# Tuning a minibinder against a secondary thiamine-phosphate synthase enzyme

The target is a secondary thiamine-phosphate synthase enzyme from Oscillospiraceae, and the binder is a 94-residue miniprotein.

Target sequence: MYQTIQLTTGPMQALDITEKVRACVRESGVQNGICVLFVPHTTAAISLGKKDAEGKVGEDFQGELDRVIPLRANTIHVETPFDAAGHIKSSIVGVDITPPICDGELVLGDDQAVYFYEFDGPRPRKVLVKCYGK

Starting binder: SKSFSIEEREFILTLENGSKVLVVVSRIGDLFATKIYLIKGDKYLFPVLDLIGEVEDGKVVIKEAIQQNFSIDKKMKEEIEKRVLELLNELIKQ

This is the structural model for those sequences.
Amino acid sequence: MYQTIQLTTGPMQALDITEKVRACVRESGVQNGICVLFVPHTTAAISLGKKDAEGKVGEDFQGELDRVIPLRANTIHVETPFDAAGHIKSSIVGVDITPPICDGELVLGDDQAVYFYEFDGPRPRKVLVKCYGK
Amino acid sequence: SKSFSIEEREFILTLENGSKVLVVVSRIGDLFATKIYLIKGDKYLFPVLDLIGEVEDGKVVIKEAIQQNFSIDKKMKEEIEKRVLELLNELIKQ
């Protein structure tokens, strides 16, 4: 059974969704196993990143990724020119992560958070959550 | 749990078409989270497939196959799934 995290994003936004994921894990009742997080979008991505109380690490990642893969610059044969860079960014970062569950809690490193990345936006977005284990 | 550990192993497979993939296997108890990356230009890793496996009756059963946004053809996907499943079944024999 999948749970769904609903998000409303701004353009090129990086969102810390860690607490939403923790809530899903706790609701699942799974005590020991894995949490599969899947982003069913072609211009968004998900990763584990450095926790940042000042909110700047996700913005720095977006800025550096945009420097390497700028909007429209990396495509010669483009069917959808406005979001071509977003598709490439999504393909590089990836659309799922599978962090562990231990004693009913999501397991992250002390300095880790779960980030959702918007590479187009503003958009309504989903993250599908499925927990496996006992 | 007093004992928490993730066993992680890495393998490189050369596919029939000559492409190389990095296979990263994480095991937690009877569960396997396996991430597959296509190696491009000796420098870049593109996530292409994730497989969730579970040990059932002494063998690994694939519970979920998550295709990433980097597209691979059907024959490549099938070859990867077969060879990864073989790897996982070898790992549970140890």

Every structure and binding outcome here is computed, and none has been measured.

The binder lays its β-strands across the target. At one end, its F4, I6 and I28 cover target C102, P100 and I34. Binder L31, I52 and E64 gather around target Y132, with E64 hydrogen bonding to that tyrosine and to target Y2. In the middle, target D96 meets binder K35, D50, I66 and Q68. At the other end, binder F46, P47, N69 and F70 reach the target's S90–I92 helix.

Each round alters the best design so far, the incumbent, and is compared with it.

## Round 1: K2N

Binder K2 lies in the N-terminal loop and makes no lasting contact with the target. With asparagine there, predicted binding is unchanged. The new side chain finds no partner either, so the starting design stays.

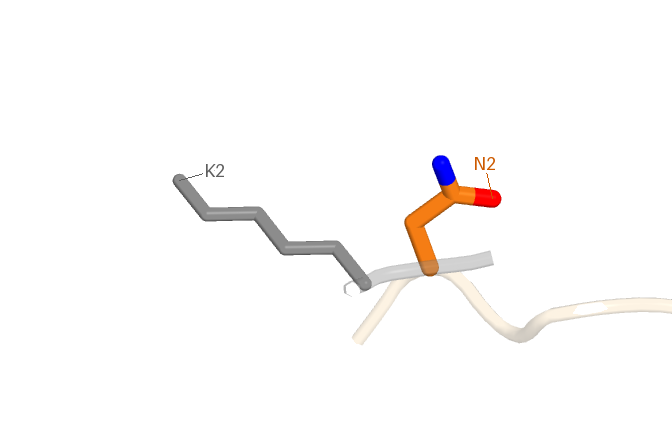
K2N with the old binder laid onto the new pose and no target residue near enough to draw; close-ups show old side chains in gray, new ones in orange and target residues in blue. In every panel, a dashed line is a polar contact in that particular model; the text counts only contacts that most of the models share.

## Round 2: F46I/Q68I

Binder F46, on strand 4, rests against target I92, while loop residue Q68 hydrogen bonds to target D96 and the backbone of V95. Predicted binding is sharply reduced, and the pair is dropped.

The variant has no reliable docked position. Isoleucine cannot make glutamine's side-chain hydrogen bonds, which is a plausible cause, although the two substitutions are not separated here.

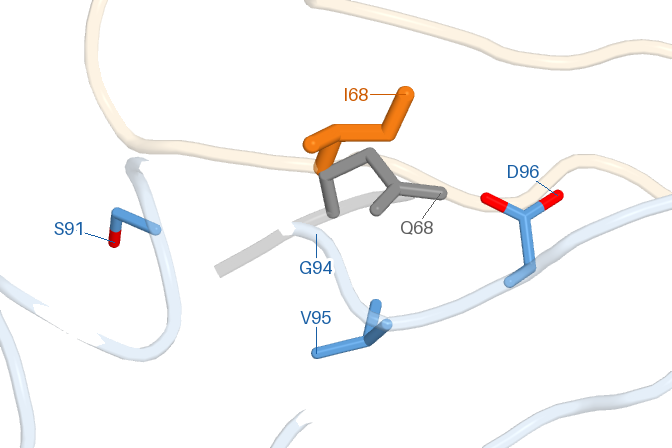
Q68I beside target S91, G94, V95 and D96.

## Round 3: F46I/N69L

Binder F46 again starts out against target I92. Loop residue N69 touches target T42 and hydrogen bonds to S90 and the H41 backbone. The variant is inferior by the score and is not kept.

Binder L69 nestles among target T42, S90, S91 and V95, but without the hydrogen bonds. I46 has no stable contact, and binder F70 leaves target S91. Nonpolar packing may be a poor exchange for those polar links, though the smaller residue at 46 could contribute.

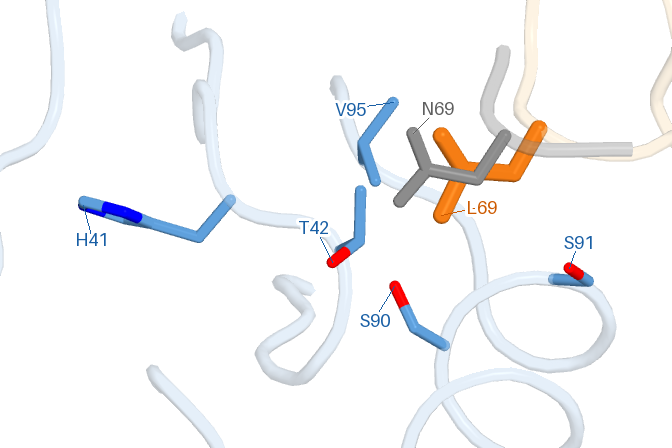
N69L among target H41, T42, S90, S91 and V95.

## Round 4: A33S/D50Y/K63D/Q68N

Binder A33 grazes target I34 and T98, and K63 grazes Y132. D50 sits against target D96, acid beside acid, while Q68 hydrogen bonds to D96 and V95. Together the substitutions are predicted to weaken binding severely, so the incumbent stands.

No convincing complex emerges. Tyrosine may be too bulky at 50, or asparagine too short to reach glutamine's partners, but no single culprit can be identified.

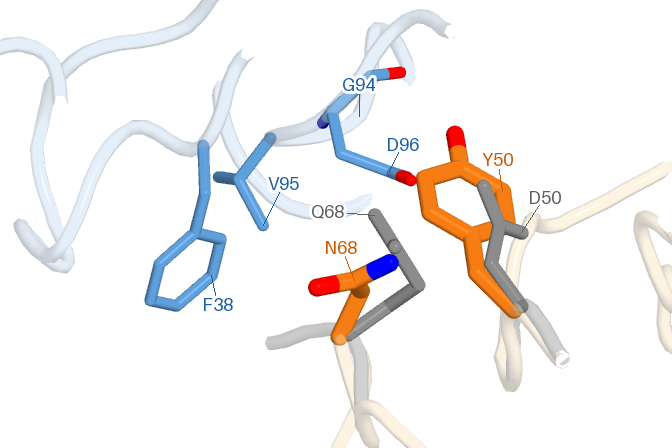
Q68N and D50Y laid onto the earlier design's pose, with target F38, G94, V95 and D96.

## Round 5: S26T/E64L

Binder S26, on strand 2, has no regular target partner. E64, on strand 5, hydrogen bonds to target Y2 and Y132. Predicted binding is improved, and this variant becomes the incumbent.

Binder L64 gives up the hydrogen bonds and lies against target Y132, while T26 stays out of contact. Leucine may suit the aromatic ring and avoid the cost of partly burying a charge. Threonine also favors β-strands, however, so either substitution could be helping.

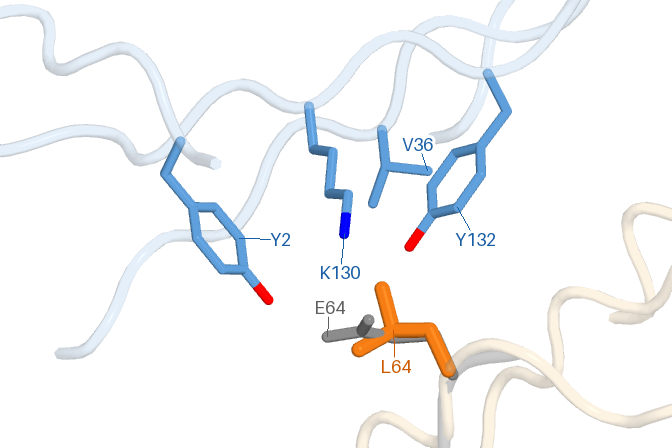
E64L with target Y2, V36, K130 and Y132.

## Round 6: D50T

Binder D50, on strand 4, presses against target D96, putting two negative charges close together. Threonine is predicted to strengthen binding greatly and is carried forward.

Binder T50 keeps the packing and adds a hydrogen bond to target D96. As a lone substitution, it earns the credit. The likely explanation is that a repulsive carboxylate gives way to a compact, neutral hydrogen-bond donor that is comfortable in a strand.

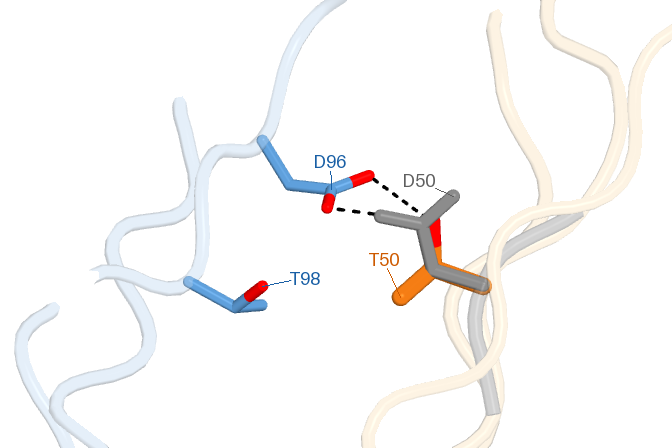
D50T next to target D96 and T98.

## Round 7: F4Y/L31F/L64D/Q68E

Binder F4 touches target C102, L31 covers G33, I34 and Y132, and L64 also leans on Y132. Q68 hydrogen bonds to target V95 and D96. Predicted binding is essentially unchanged, and the incumbent remains.

Binder Y4 shifts to target N32, F31 covers I34, Y132 and G133, and D64 both packs against and hydrogen bonds to Y132. E68 bonds to the target backbone at V95 and D96, but brings a like charge near D96. Gains and losses may cancel. Evidently position 64 need not be nonpolar in this combination.

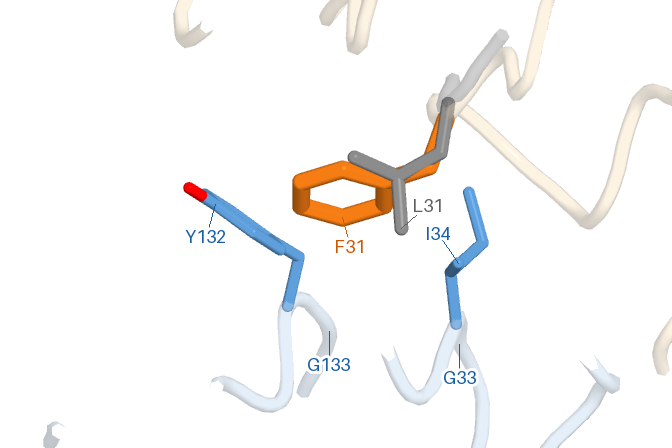
L31F against target G33, I34, Y132 and G133.

## Round 8: F4V/I28V/F46I/K82R

Binder F4 contacts target C102, I28 contacts I34 and P100, and F46 contacts I92. K82, in the binder's helix, has no steady partner. The result is superior by the score, and all four substitutions join the incumbent.

Binder V4 now meets target N32, V28 sits on G33 and I34, and A33 settles against I34. I46 only brushes target S91, F70 loosens from S91, and R82 makes no contact. Smaller side chains may let the sheet seat better near target I34, but none is tested alone. F46I also appeared in rounds 2 and 3, which shifts suspicion there toward Q68I and N69L.

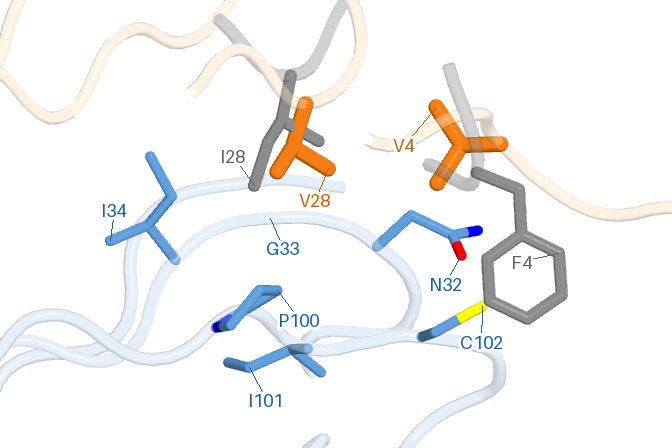
I28V and F4V near target N32, G33, I34, P100, I101 and C102.

## Round 9: S5T

Binder S5 is a loop residue with no persistent target contact. Threonine leaves predicted binding where it was and is not adopted. Its extra methyl group finds nothing on the target to touch.

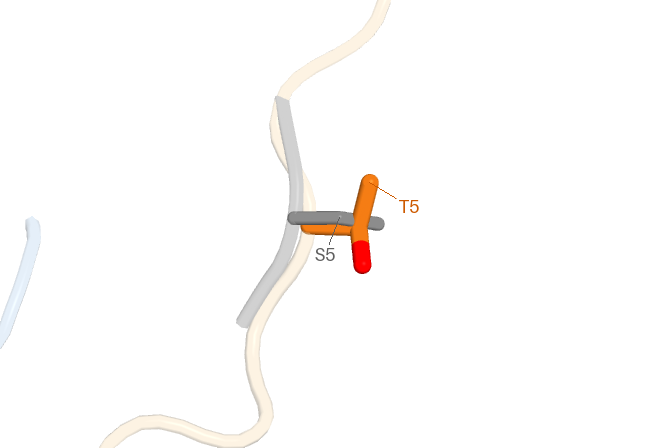
S5T, with no target residue close enough to draw.

## Round 10: S3D/P47T/L64F/I66V

Binder S3 is free of the target. P47 rests on target I92, L64 on Y132, and I66 on F38 and D96. This set is far inferior by the score and is discarded.

Binder T47 loses target I92 and only skims S91 and G94. F64 and V66 keep their predecessors' partners, and D3 has none. Losing the proline contact is the most visible change, though a poorer fit at 64 or 66 could also matter.

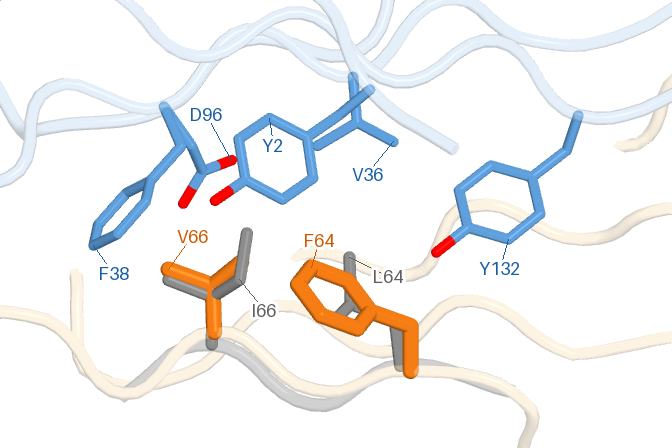
I66V and L64F with target Y2, V36, F38, D96 and Y132.

## Round 11: D73S

Binder D73 occupies a loop and does not engage the target. Predicted binding is unchanged with serine, so the incumbent holds. S73 makes no contact either, and although binder F70 regains its packing on target S91, this brings no evident benefit.

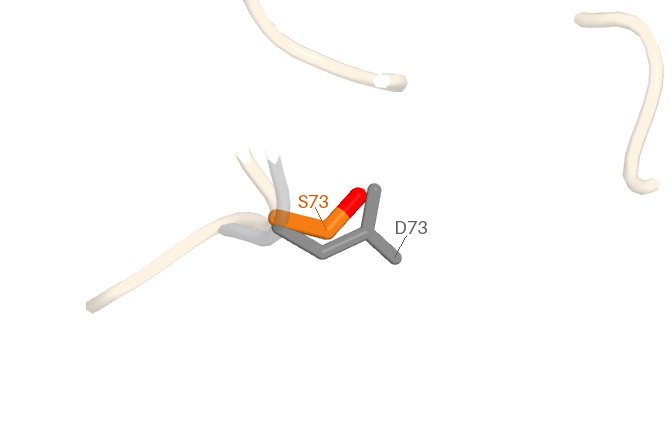
D73S, with no target residue within drawing range.

## Round 12: P47K

Binder P47, on strand 4, sits against target I92. Lysine here is predicted to weaken binding and is left behind.

Binder K47 forms a salt bridge with target D96 and a hydrogen bond to its backbone. That sounds attractive, but binder K35 loses those very interactions. The new lysine appears simply to displace the old one, at the cost of the I92 contact and proline's backbone rigidity.

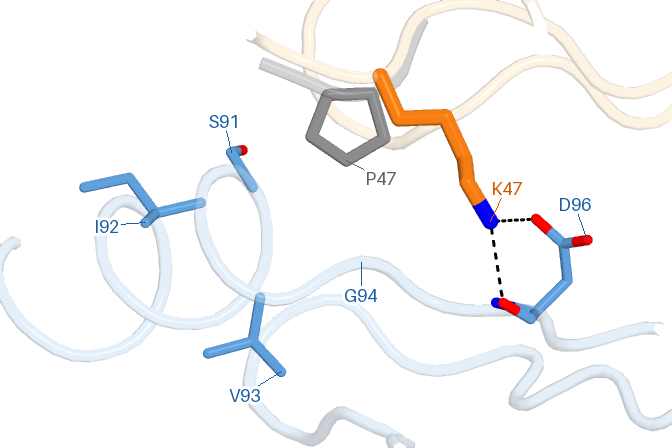
P47K with target S91, I92, V93, G94 and D96.

## Round 13: A33V/P47A/K63Q/I66V

Binder A33 lies against target I34 and T98, P47 against I92, and I66 against F38 and D96. K63 just reaches target Y132. Predicted binding is heavily reduced, and nothing is carried forward.

Binder V33, Q63 and V66 retain the same partners, but A47 has none. Binder I52 gains target I34, while K35 loses its bond to the D96 backbone. Every replacement of P47 has now lost I92 and fared worse, suggesting that the proline matters. I66V occurs in both of the large drops among them and may add to the damage.

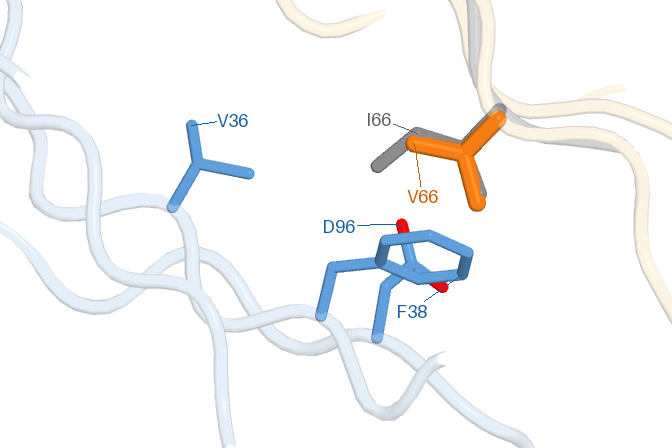
I66V beside target V36, F38 and D96.

## Round 14: S3M/L45S/T50K/L64F

Binder S3 and L45 have no stable target contacts. T50 hydrogen bonds to target D96, and L64 packs against Y132. The variant is much inferior by the score and is set aside.

Its placement on the target is uncertain. Lysine might seem a natural partner for target D96, but binder K35 already fills that role, and a long cation at 50 could crowd or repel it. L64F, also present in round 10, is another suspect.

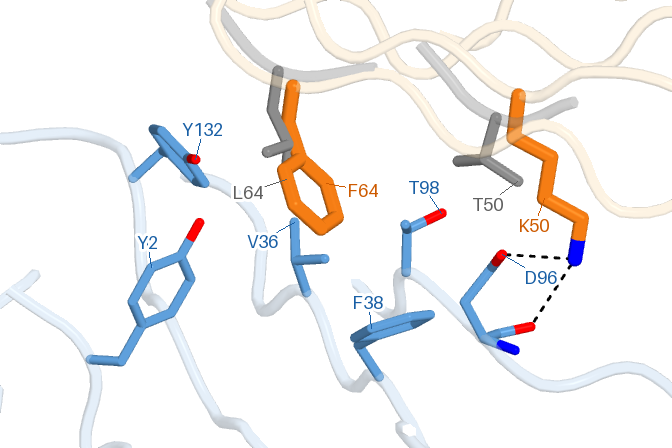
L64F and T50K with target Y2, V36, F38, D96, T98 and Y132.

## Round 15: K2N

This substitution returns on the current incumbent, where binder K2 still has no steady partner. Once again predicted binding is unchanged, and lysine stays. N2 makes glancing contact with target D103, apparently too little to matter.

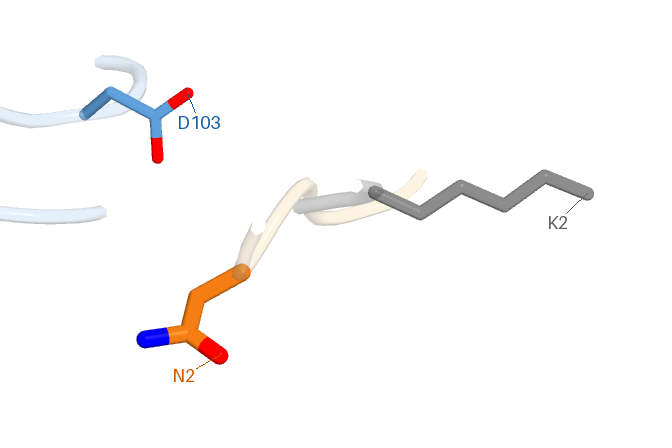
K2N near target D103, with the old binder laid onto the new pose.

## Round 16: F70Y/L87I

Binder F70 only grazes target S91, and L87, in the helix, makes no lasting contact. The pair is level with the incumbent by the score and is not taken up. Y70 remains just as marginal and I87 stays clear of the target, so the added hydroxyl seems to have no useful partner.

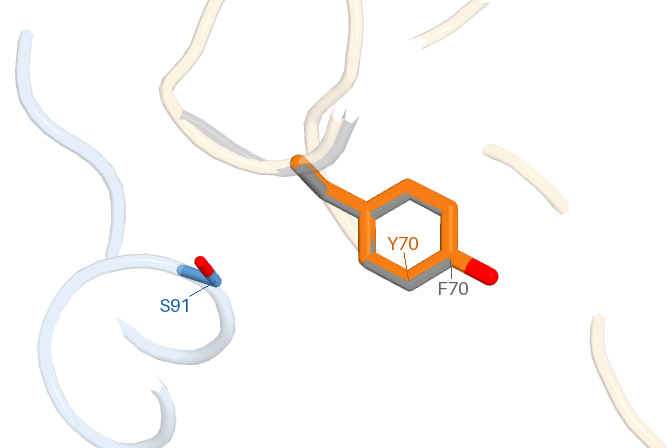
F70Y next to target S91.

## Round 17: I6V/A33Y/K35V/I52L

Binder I6 covers target P100 and V107, A33 meets I34 and T98, and I52 meets V36 and Y132. K35 forms a salt bridge with target D96 and bonds to its backbone. These substitutions are predicted to weaken binding drastically and are dropped.

No dependable binding geometry remains. Valine cannot replace lysine's charge, and tyrosine may not fit where alanine did. Either could explain the result, and the milder changes cannot be cleared.

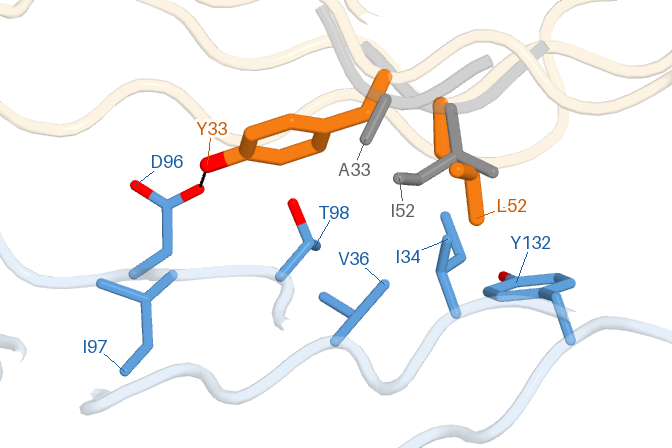
A33Y and I52L with target I34, V36, D96, I97, T98 and Y132.

## Round 18: K40I

Binder K40, on strand 3, has no regular contact with the target. With isoleucine, predicted binding is unchanged, and the incumbent is retained. I40 also stays off the interface, which probably explains the indifference.

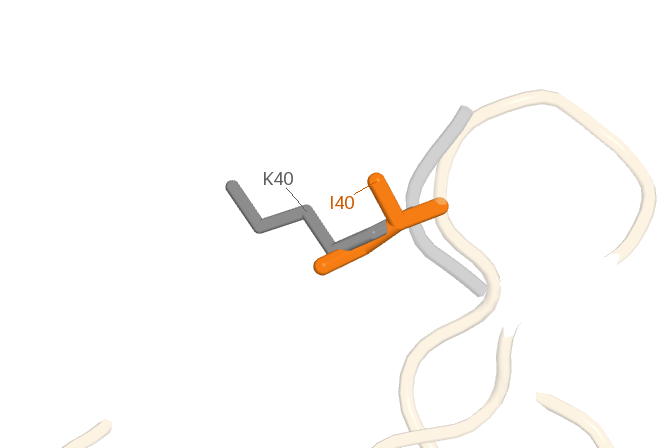
K40I, with no target residue near enough to show.

## The best design overall

The best design is the one from round 8, carrying F4V/S26T/I28V/F46I/D50T/E64L/K82R. Its predicted binding is greatly improved over the start, and its interface is modelled with confidence.

Final binder: SKSVSIEEREFILTLENGSKVLVVVTRVGDLFATKIYLIKGDKYLIPVLTLIGEVEDGKVVIKLAIQQNFSIDKKMKEEIERRVLELLNELIKQ

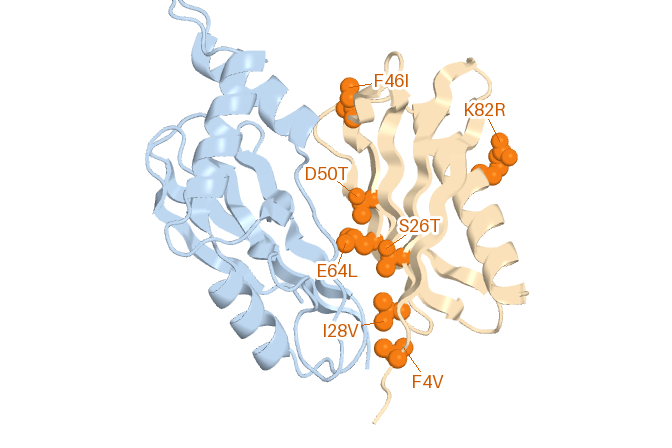
The whole final complex, with the target in pale blue, the binder in pale orange and side chains that differ from the start as orange spheres.

## What this target wants from a binder

The predictions favor a carefully arranged set of partners for target D96: lysine at binder position 35, a small neutral hydrogen-bond donor at 50, and a side chain at 68 that can also bond to the V95 backbone. Threonine at 50 has the clearest support. Avoid aspartate there, and avoid a competing lysine at 47. Tyrosine and lysine at 50 appear only in combinations that fared badly.

Around that center, the predictions favor modest nonpolar side chains. Binder V28, L31 and A33 cover target I34, I6 covers P100 and V107, I52 and L64 meet Y132, and I66 meets F38. Be cautious about replacing A33, shortening I66 or putting phenylalanine at 64, although each was tried only alongside other substitutions.

At the target's helix, the predictions favor keeping binder P47 against I92 and a polar N69 bonded to S90 and the H41 backbone. The changes tried at binder positions 2, 5, 40, 70, 73 and 87 make little computed difference.